A tyrosine in a loop marked one edge of this site on the target, a Bacteroidota protein of the polyketide cyclase / dehydrase and lipid transport family. Beside it lay a largely hydrophobic surface formed by strands, loops and helices. The binder was a helical minibinder of 84 residues. All structures and outcomes described here were computed by structure prediction, and binding was never measured.

Target sequence: MTEFKTQTGRIAAPACRVFEVLSDWNQLEKIKEKIPESKLRGLEFDADSCRFVIDSYGVGEIALCISERNPCSAIKIKAEQSPIDFNAVISIEEENPEACLLTIGLEAALPFMLKHILSPSIQTGLDKILNLLTEYSY

Starting binder: DDEDILDDLDDDDDDVEDRLQKLYKKMRKLMRKRKITRSQVEMFKMLIKVLRFVVTVLNDDDGEELLKAIKQLLDEFLRAVENQ

Computed backbone of the complex, before any changes:
């Protein structure tokens, strides 16, 4: 497993509020409008899962789910259907009653030949996701 | 191998999928010449699938970035095959 971790992002919202929003994926419908159908076809969410299709190169259906919820402190995510196995952890640490600190960790079973090629892209993508989550309106 | 398999990835009038199909045709030719194995070709196809998945999900500019990553993968793959 290859490991990645973002920098820490600060959110001006209570840790439990951030947890409440991020652990219920029905609330991701707002983000759906920013993702072109041509990129991720058939993107659907329910409370604890997400699925879509990538039509080219034999990728096929992708499915993710929330595997663990630690109230107000962590959300664990795993790949249910994917070309590679991966797990992610969204970690939430209370800074004070009105602010918290967010990090994202990822473990992915990257083929050895792809580690050099993909690691910068994965790191950059995770940091972009972190930034989107810190700018979100909780 | 005397064929420059990387040249297929530089064809300006094709999208990335068309370029990959031309590449796979050349790989079948190399298999018939016993220069690569079927197992090696299936490994390469699996690597392309993973690469496409990651780039599509995590990047905004997937055409140019994807092609760059495929060229890098192909170069490393061919070197690994040659060193067998």
């Amino acid at each position: 497993m290859t490991e990645f971790k973002t920098q820490t992002g600060r959110i001006a919202a209570p840790a439990c509020r951030v947890f409440e929003v991020l652990s219920d994926w029905n609330q991701l419908e707002k983000i759906k409008e920013k993702i072109p159908e041509s990129k991720l076809r058939g993107l659907e969410f329910d409370a604890d899962s997400c699925r879509f299709v990538i039509d080219s190169y034999g990728v096929g259906e992708i499915a993710l789910c929330i595997s663990e919820r630690n109230p107000c402190s962590a959300i664990k995510i795993k790949a249910e259907q994917s070309p590679i196995d991966f797990n992610a952890v969204i970690s939430i640490e209370e800074e004070n009653p009105e602010a918290c600190l967010l990090t994202i960790g990822l473990e992915a079973a990257l083929p050895f030949m792809l580690k050099h090629i993909l690691s910068p892209s994965i790191q950059t993508g995770l940091d972009k996701i972190l930034n989107l989550l810190t700018e979100y309106s909780y | 191998d005397d064929e420059d398999i990387l040249d297929d990835l530089d064809d300006d009038d094709d999208d990335v999928e068309d370029r990959l199909q031309k590449l796979y045709k050349k790989m079948r030719k190399l298999m018939r010449k016993r220069k690569i194995t079927r197992s090696q070709v299936e490994m390469f196809k699996m690597l392309i699938k993973v690469l496409r998945f990651v780039v599509t999900v995590l990047n905004d500019d997937d055409g140019e970035e994807l092609l760059k990553a495929i060229k890098q993968l192909l170069d490393e793959f061919l070197r690994a095959v040659e060193n067998q």

Each mutant was compared with the parent sequence, meaning the best design up to that point. All mutations were in the binder.

T56M/E76W changed a threonine in helix 3 that lay against target I54, with a backbone hydrogen bond to target K39, and a glutamate in helix 4 that touched target I117. The mutant ranked far worse. The methionine still met I54 but lost the hydrogen bond, and the tryptophan lay on target M113. Either larger side chain may have disturbed how the helices sat.

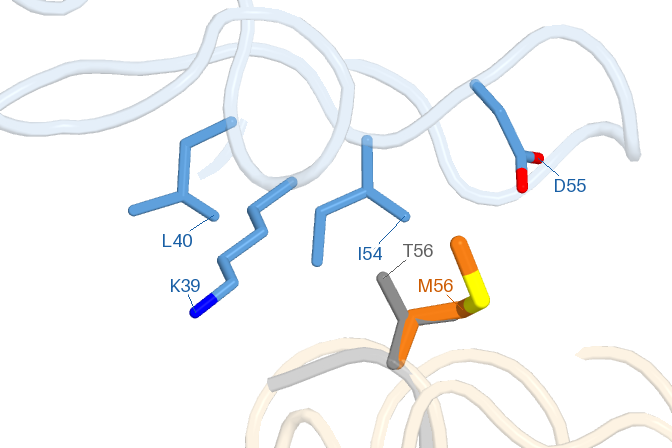
T56M beside target K39, L40, I54 and D55, with the old side chain gray, the new one orange and target residues blue. Only one of the repeated predictions is pictured each time, with dashes for its possible hydrogen bonds; the text goes by what most predictions agree on, which may be fewer bonds.

V57E/L58E replaced a valine resting on target F52 and a leucine resting on target I122 and G125. Predicted affinity fell steeply. The binder could no longer be placed with confidence, probably because carboxylates are costly to bury against a nonpolar surface.

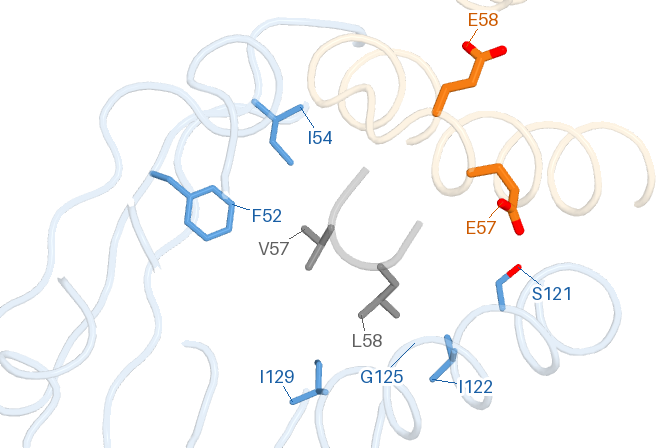
V57E/L58E laid onto the earlier pose, near target F52, I122, G125 and I129.

L47I/L73I altered two leucines that both contacted target M113 and L114, the first also reaching P111 and the second I117. This mutant ranked far below the parent sequence, and its binding mode was uncertain. Isoleucine is as hydrophobic as leucine but branches closer to the backbone, so shape seemed to matter at one or both positions.

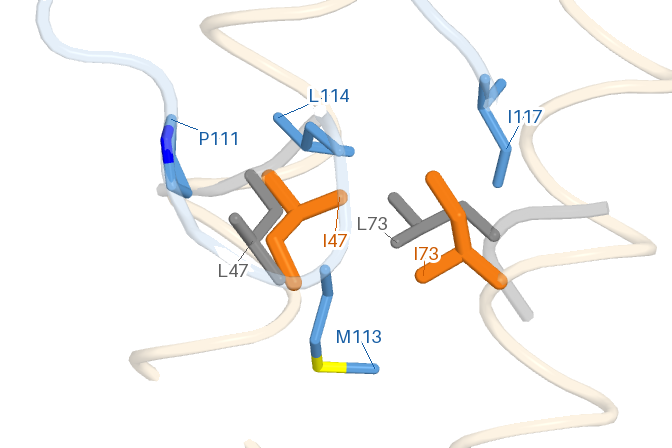
L47I/L73I with target P111, M113, L114 and I117.

A69L/E76A/A80W lay entirely in helix 4, where the two alanines had only grazed target I117 and M113, respectively, and the glutamate had touched I117. Predicted affinity rose, and the mutant became the parent sequence. The leucine now rested on I117, while the new alanine and the tryptophan met M113. Fuller nonpolar cover of this target helix was a likely reason, though the gain could not be assigned to any one mutation.

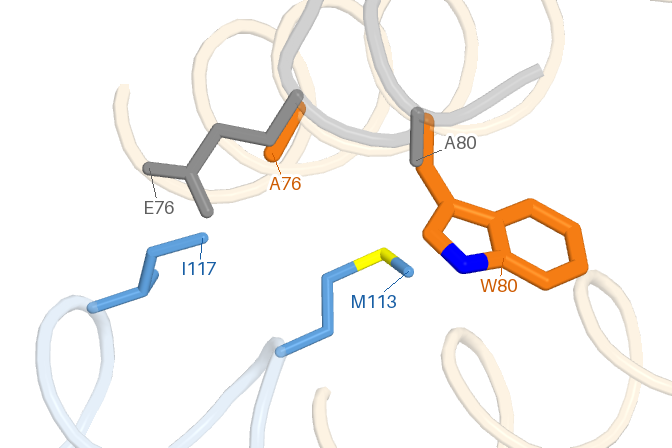
E76A and A80W beside target M113 and I117.

V50I/F53L changed a valine on target I84 and L114, and a phenylalanine that spanned target V59, I62, P83, I84 and F86. The ranking was essentially unchanged, so neither mutation was kept. The isoleucine added target P111, whereas the leucine retained only I62 and P83. The ring's broad reach was apparently dispensable here.

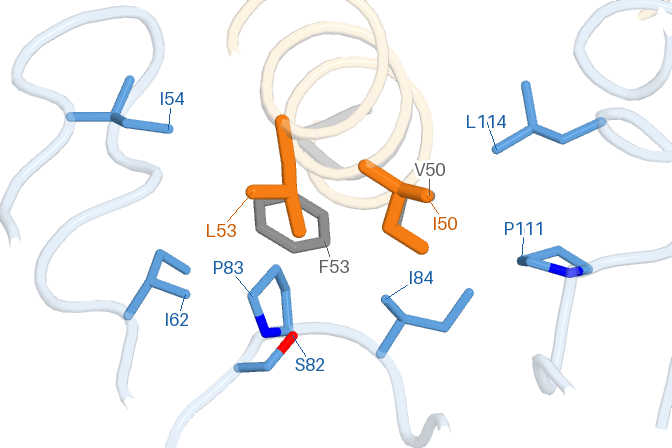
V50I/F53L among target I62, P83, I84, P111 and L114.

In M43W/I48F/N59Q, the original methionine had brushed target M113, the isoleucine had rested on target Y57, and the asparagine had made a backbone hydrogen bond to target K39. Predicted affinity held level. The tryptophan reached target P111, the phenylalanine stayed on Y57, and the glutamine added a hydrogen bond to target S121. Binder R52 and E65 lost their hydrogen bonds to target S56 and S121, which may have offset the additions.

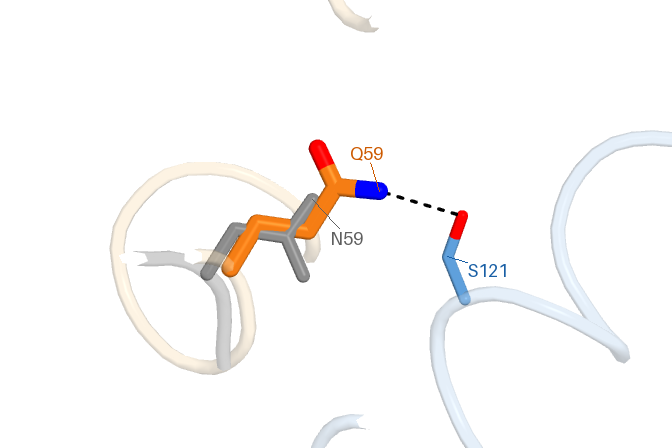
N59Q next to target S121.

F53M/D60A/L69A removed the ring lying across target V59, I62, P83, I84 and F86, an aspartate salt-bridged to target K39, and the leucine on target I117. It ranked worse. The methionine kept all the ring's partners except F86, but both alanines made only glancing contact. Losing the charge pair or the cover on I117 could have accounted for the drop, although neither was tested alone.

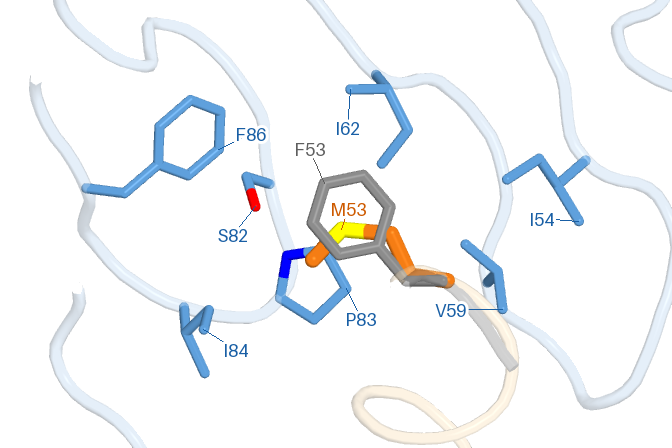
F53M with target V59, I62, P83, I84 and F86.

Q21K/F53L paired a change at a glutamine that had no lasting target contact with another replacement of the ring on the patch around target I62 and P83. The mutant ranked alongside the parent sequence. The lysine made no lasting contact either, and the leucine again held just I62 and P83, which suggested that an aliphatic side chain could suffice there.

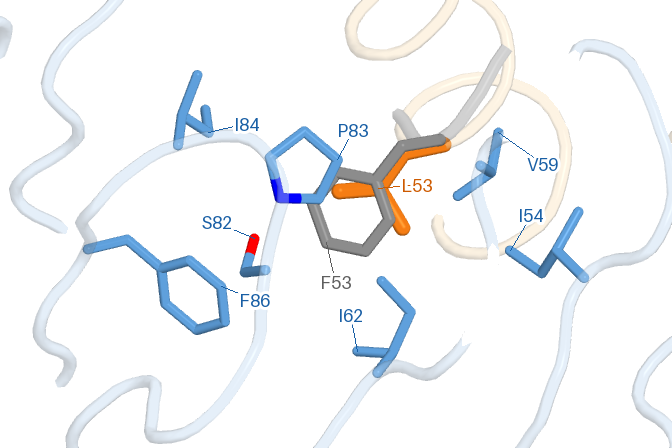
F53L with target V59, I62, P83, I84 and F86.

Q72Y/A76F/F77V reshaped helix 4, where the glutamine had touched target I117 and both the alanine and the phenylalanine had touched target M113. A large fall in predicted affinity followed. The new phenylalanine met M113, but the tyrosine scarcely reached I117 and the valine lost steady contact. Like tryptophan earlier, a ring at binder position 76 accompanied a steep loss, perhaps through crowding, though shrinking binder F77 was an equally plausible cause.

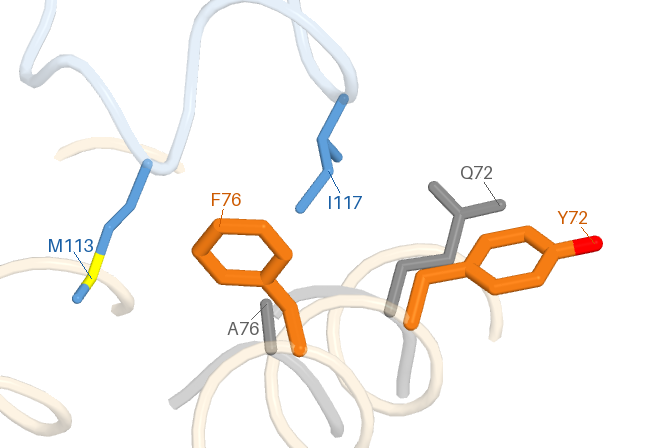
Q72Y and A76F beside target M113 and I117.

R52T/L58S replaced an arginine that hydrogen-bonded to target S56 and lay on target Y57, together with the leucine on target I122 and G125. The mutant ranked worse, and the binder shifted on the target. The threonine touched target I54, Y57 and V59 without the hydrogen bond, while the serine only skimmed target T124 and K128. As with glutamate, a polar residue at binder position 58 may have removed a hydrophobic anchor.

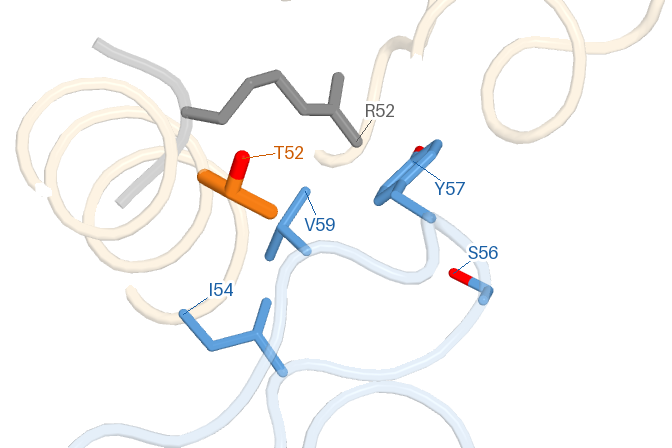
R52T with target I54, S56, Y57 and V59.

E17T/I48M changed a loop glutamate, which had no steady target contact in this parent sequence, and the isoleucine on target Y57. It ranked better, and both mutations were carried forward. The threonine also lacked a steady partner, the methionine stayed on Y57, and binder F53 gained target I54. Flexible methionine may have fitted the tyrosine ring more comfortably, but the contacts did not clearly explain the gain.

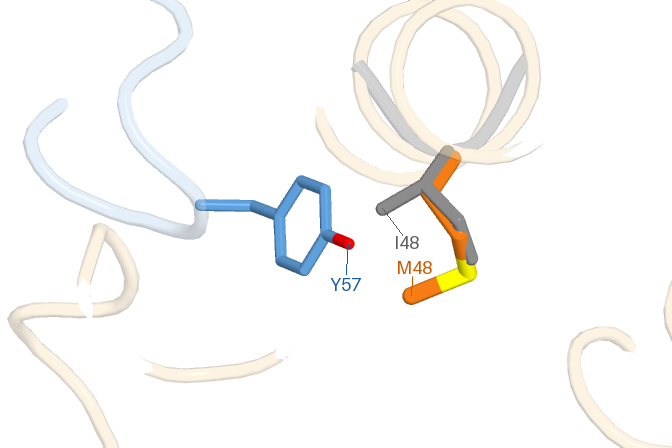
I48M against target Y57.

L47M/I70E altered the leucine on target P111, M113 and L114, and a helix 4 isoleucine with no regular target partner. Predicted affinity fell. The methionine preserved the leucine's contacts, and the glutamate formed a hydrogen bond to target Y57. That bond may not have repaid the cost of placing a charge where isoleucine could have supported the binder's own fold.

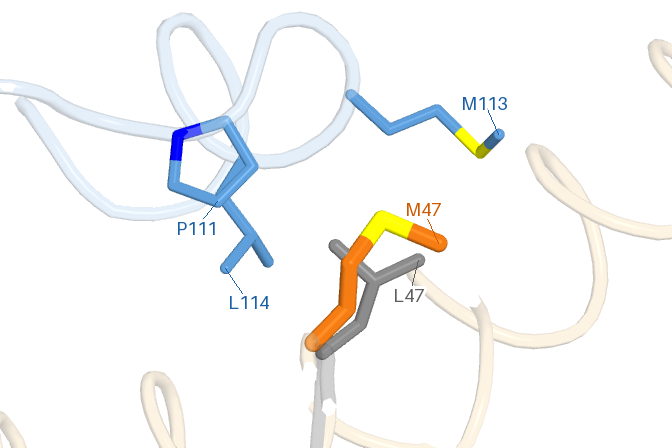
L47M with target P111, M113 and L114.

D10E/F53L/L67D combined changes at two residues lacking steady target contact with replacement of the phenylalanine, whose patch now included target I54. The result ranked below the parent sequence. Neither new acid found a stable partner, and the leucine kept target I62 and P83. Since F53L had been tolerated before, suspicion fell on L67D, as aspartate is a poor helix former and cannot replace leucine in hydrophobic packing.

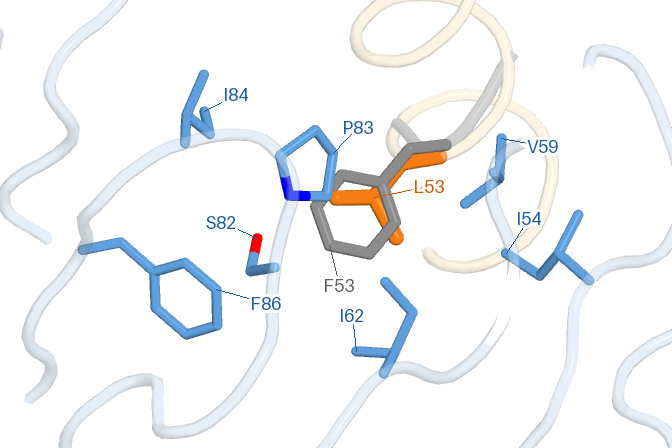
F53L with target I54, V59, I62, P83, I84 and F86.

L47M/L51V/F53L changed the leucine on target P111, M113 and L114, a second leucine on L114, and the ring on the patch around target I62. Predicted affinity was about the same. The methionine kept the old partners, the valine added target L118, and the new leucine held I62 and P83. This tolerance of L47M pointed toward I70E as the cause of the earlier loss.

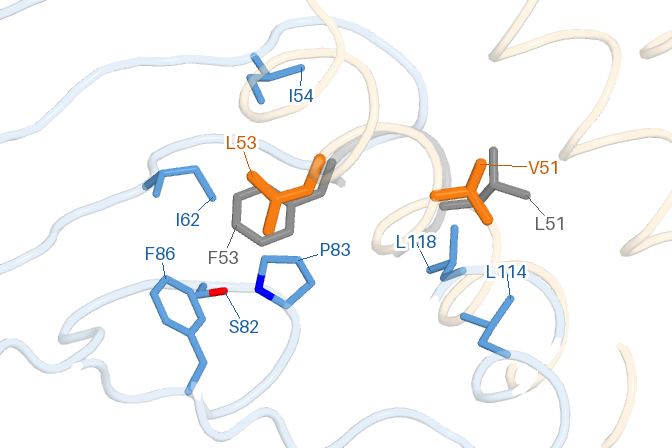
L51V and F53L with target I62, P83, F86, L114 and L118.

D1S/D11G removed two loop aspartates from the binder's acidic N-terminal region, neither in steady contact with the target. The ranking hardly moved. The serine had no lasting partner and the glycine only brushed target Y57, so these charges seemed to contribute little.

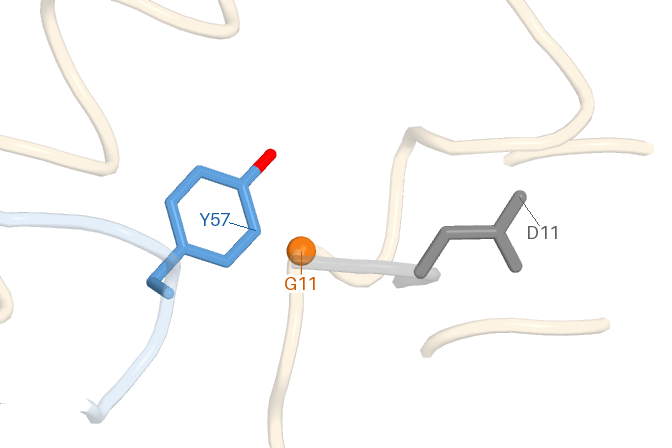
D11G near target Y57, with the old binder laid onto the new pose.

M46L/V50I/F53L replaced a methionine grazing target P111, the valine on target I84, P111 and L114, and the phenylalanine on the neighboring patch. The mutant ranked level with the parent sequence. The leucine at 46 brushed target P83, the isoleucine added P83 to the valine's partners, and the leucine at 53 kept target I62 and P83. Exchanging these nonpolar side chains appeared to redistribute contact without improving it.

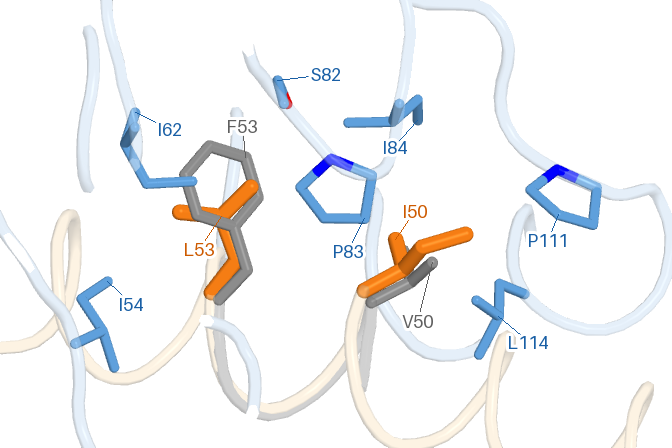
V50I and F53L among target I62, P83, I84, P111 and L114.

L47Y/N59H/E65M changed the leucine on target P111, M113 and L114, the asparagine whose backbone bond involved target K39, and a glutamate that just reached target S121. Predicted affinity declined. The tyrosine kept the leucine's partners and the methionine stayed marginal, while the histidine traded K39 for hydrogen bonds to target K128 and the S121 backbone. Binder V50 and L51 lost contact with P111 and L114, respectively, perhaps because the bulkier tyrosine displaced them.

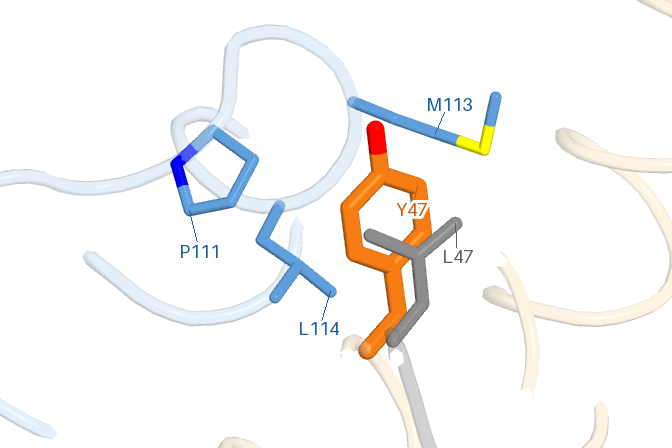
L47Y with target P111, M113 and L114.

T56I/F77L replaced the threonine on target I54 and the phenylalanine on target M113. This mutant ranked far worse. The isoleucine kept I54 and gained packing and a backbone hydrogen bond with target K39, but the leucine barely reached M113. Both positions had now featured twice in large losses, always with other mutations, so the small polar threonine, the aromatic ring or both may have been important.

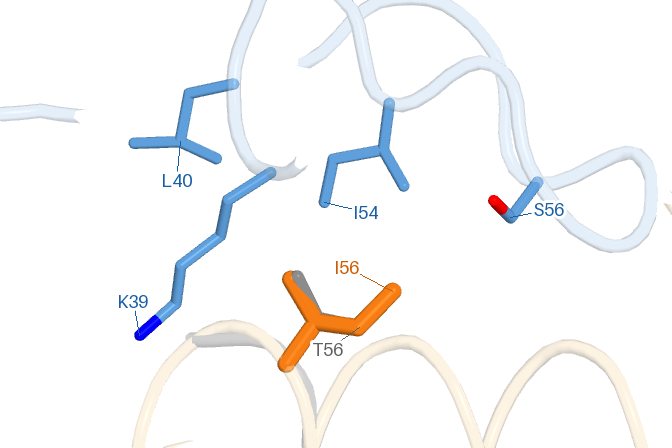
T56I with target K39, L40, I54 and S56.

The best design overall carried E17T/I48M/A69L/E76A/A80W. It ranked far better than the starting binder, and its interface was predicted with confidence.

Final binder: DDEDILDDLDDDDDDVTDRLQKLYKKMRKLMRKRKITRSQVEMFKMLMKVLRFVVTVLNDDDGEELLKLIKQLLDAFLRWVENQ

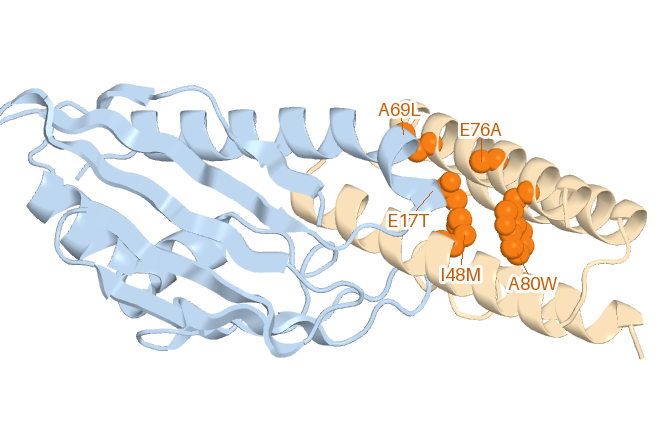
The final complex, with the target pale blue, the binder pale orange and side chains that differ from the start as orange spheres.

The predictions favored a mainly hydrophobic interface carried by binder helices 3 and 4. Target M113, L114 and I117 were best covered by binder L47, L69, L73, F77 and W80, with a small alanine at 76. Further along, the preferred designs kept nonpolar binder V57 on target F52 and binder L58 on target I122 and G125. The patch around target I62 and P83 accepted phenylalanine or leucine at binder position 53, and positions 50 and 51 tolerated similar aliphatic swaps. At the loop, the favored arrangement placed binder M48 and R52 on target Y57, with the arginine hydrogen-bonded to target S56, and binder T56 on target I54.

The predictions argued against charged or polar replacements at binder positions 57 and 58, acids at 67 and 70, paired isoleucines at 47 and 73, larger residues at 56, rings at 47 or 76, and smaller residues at 77. Each caution rested on combined mutations and was therefore provisional. New hydrogen bonds at the rim did not by themselves signal higher predicted affinity, and the better designs were those that preserved and extended the nonpolar fit.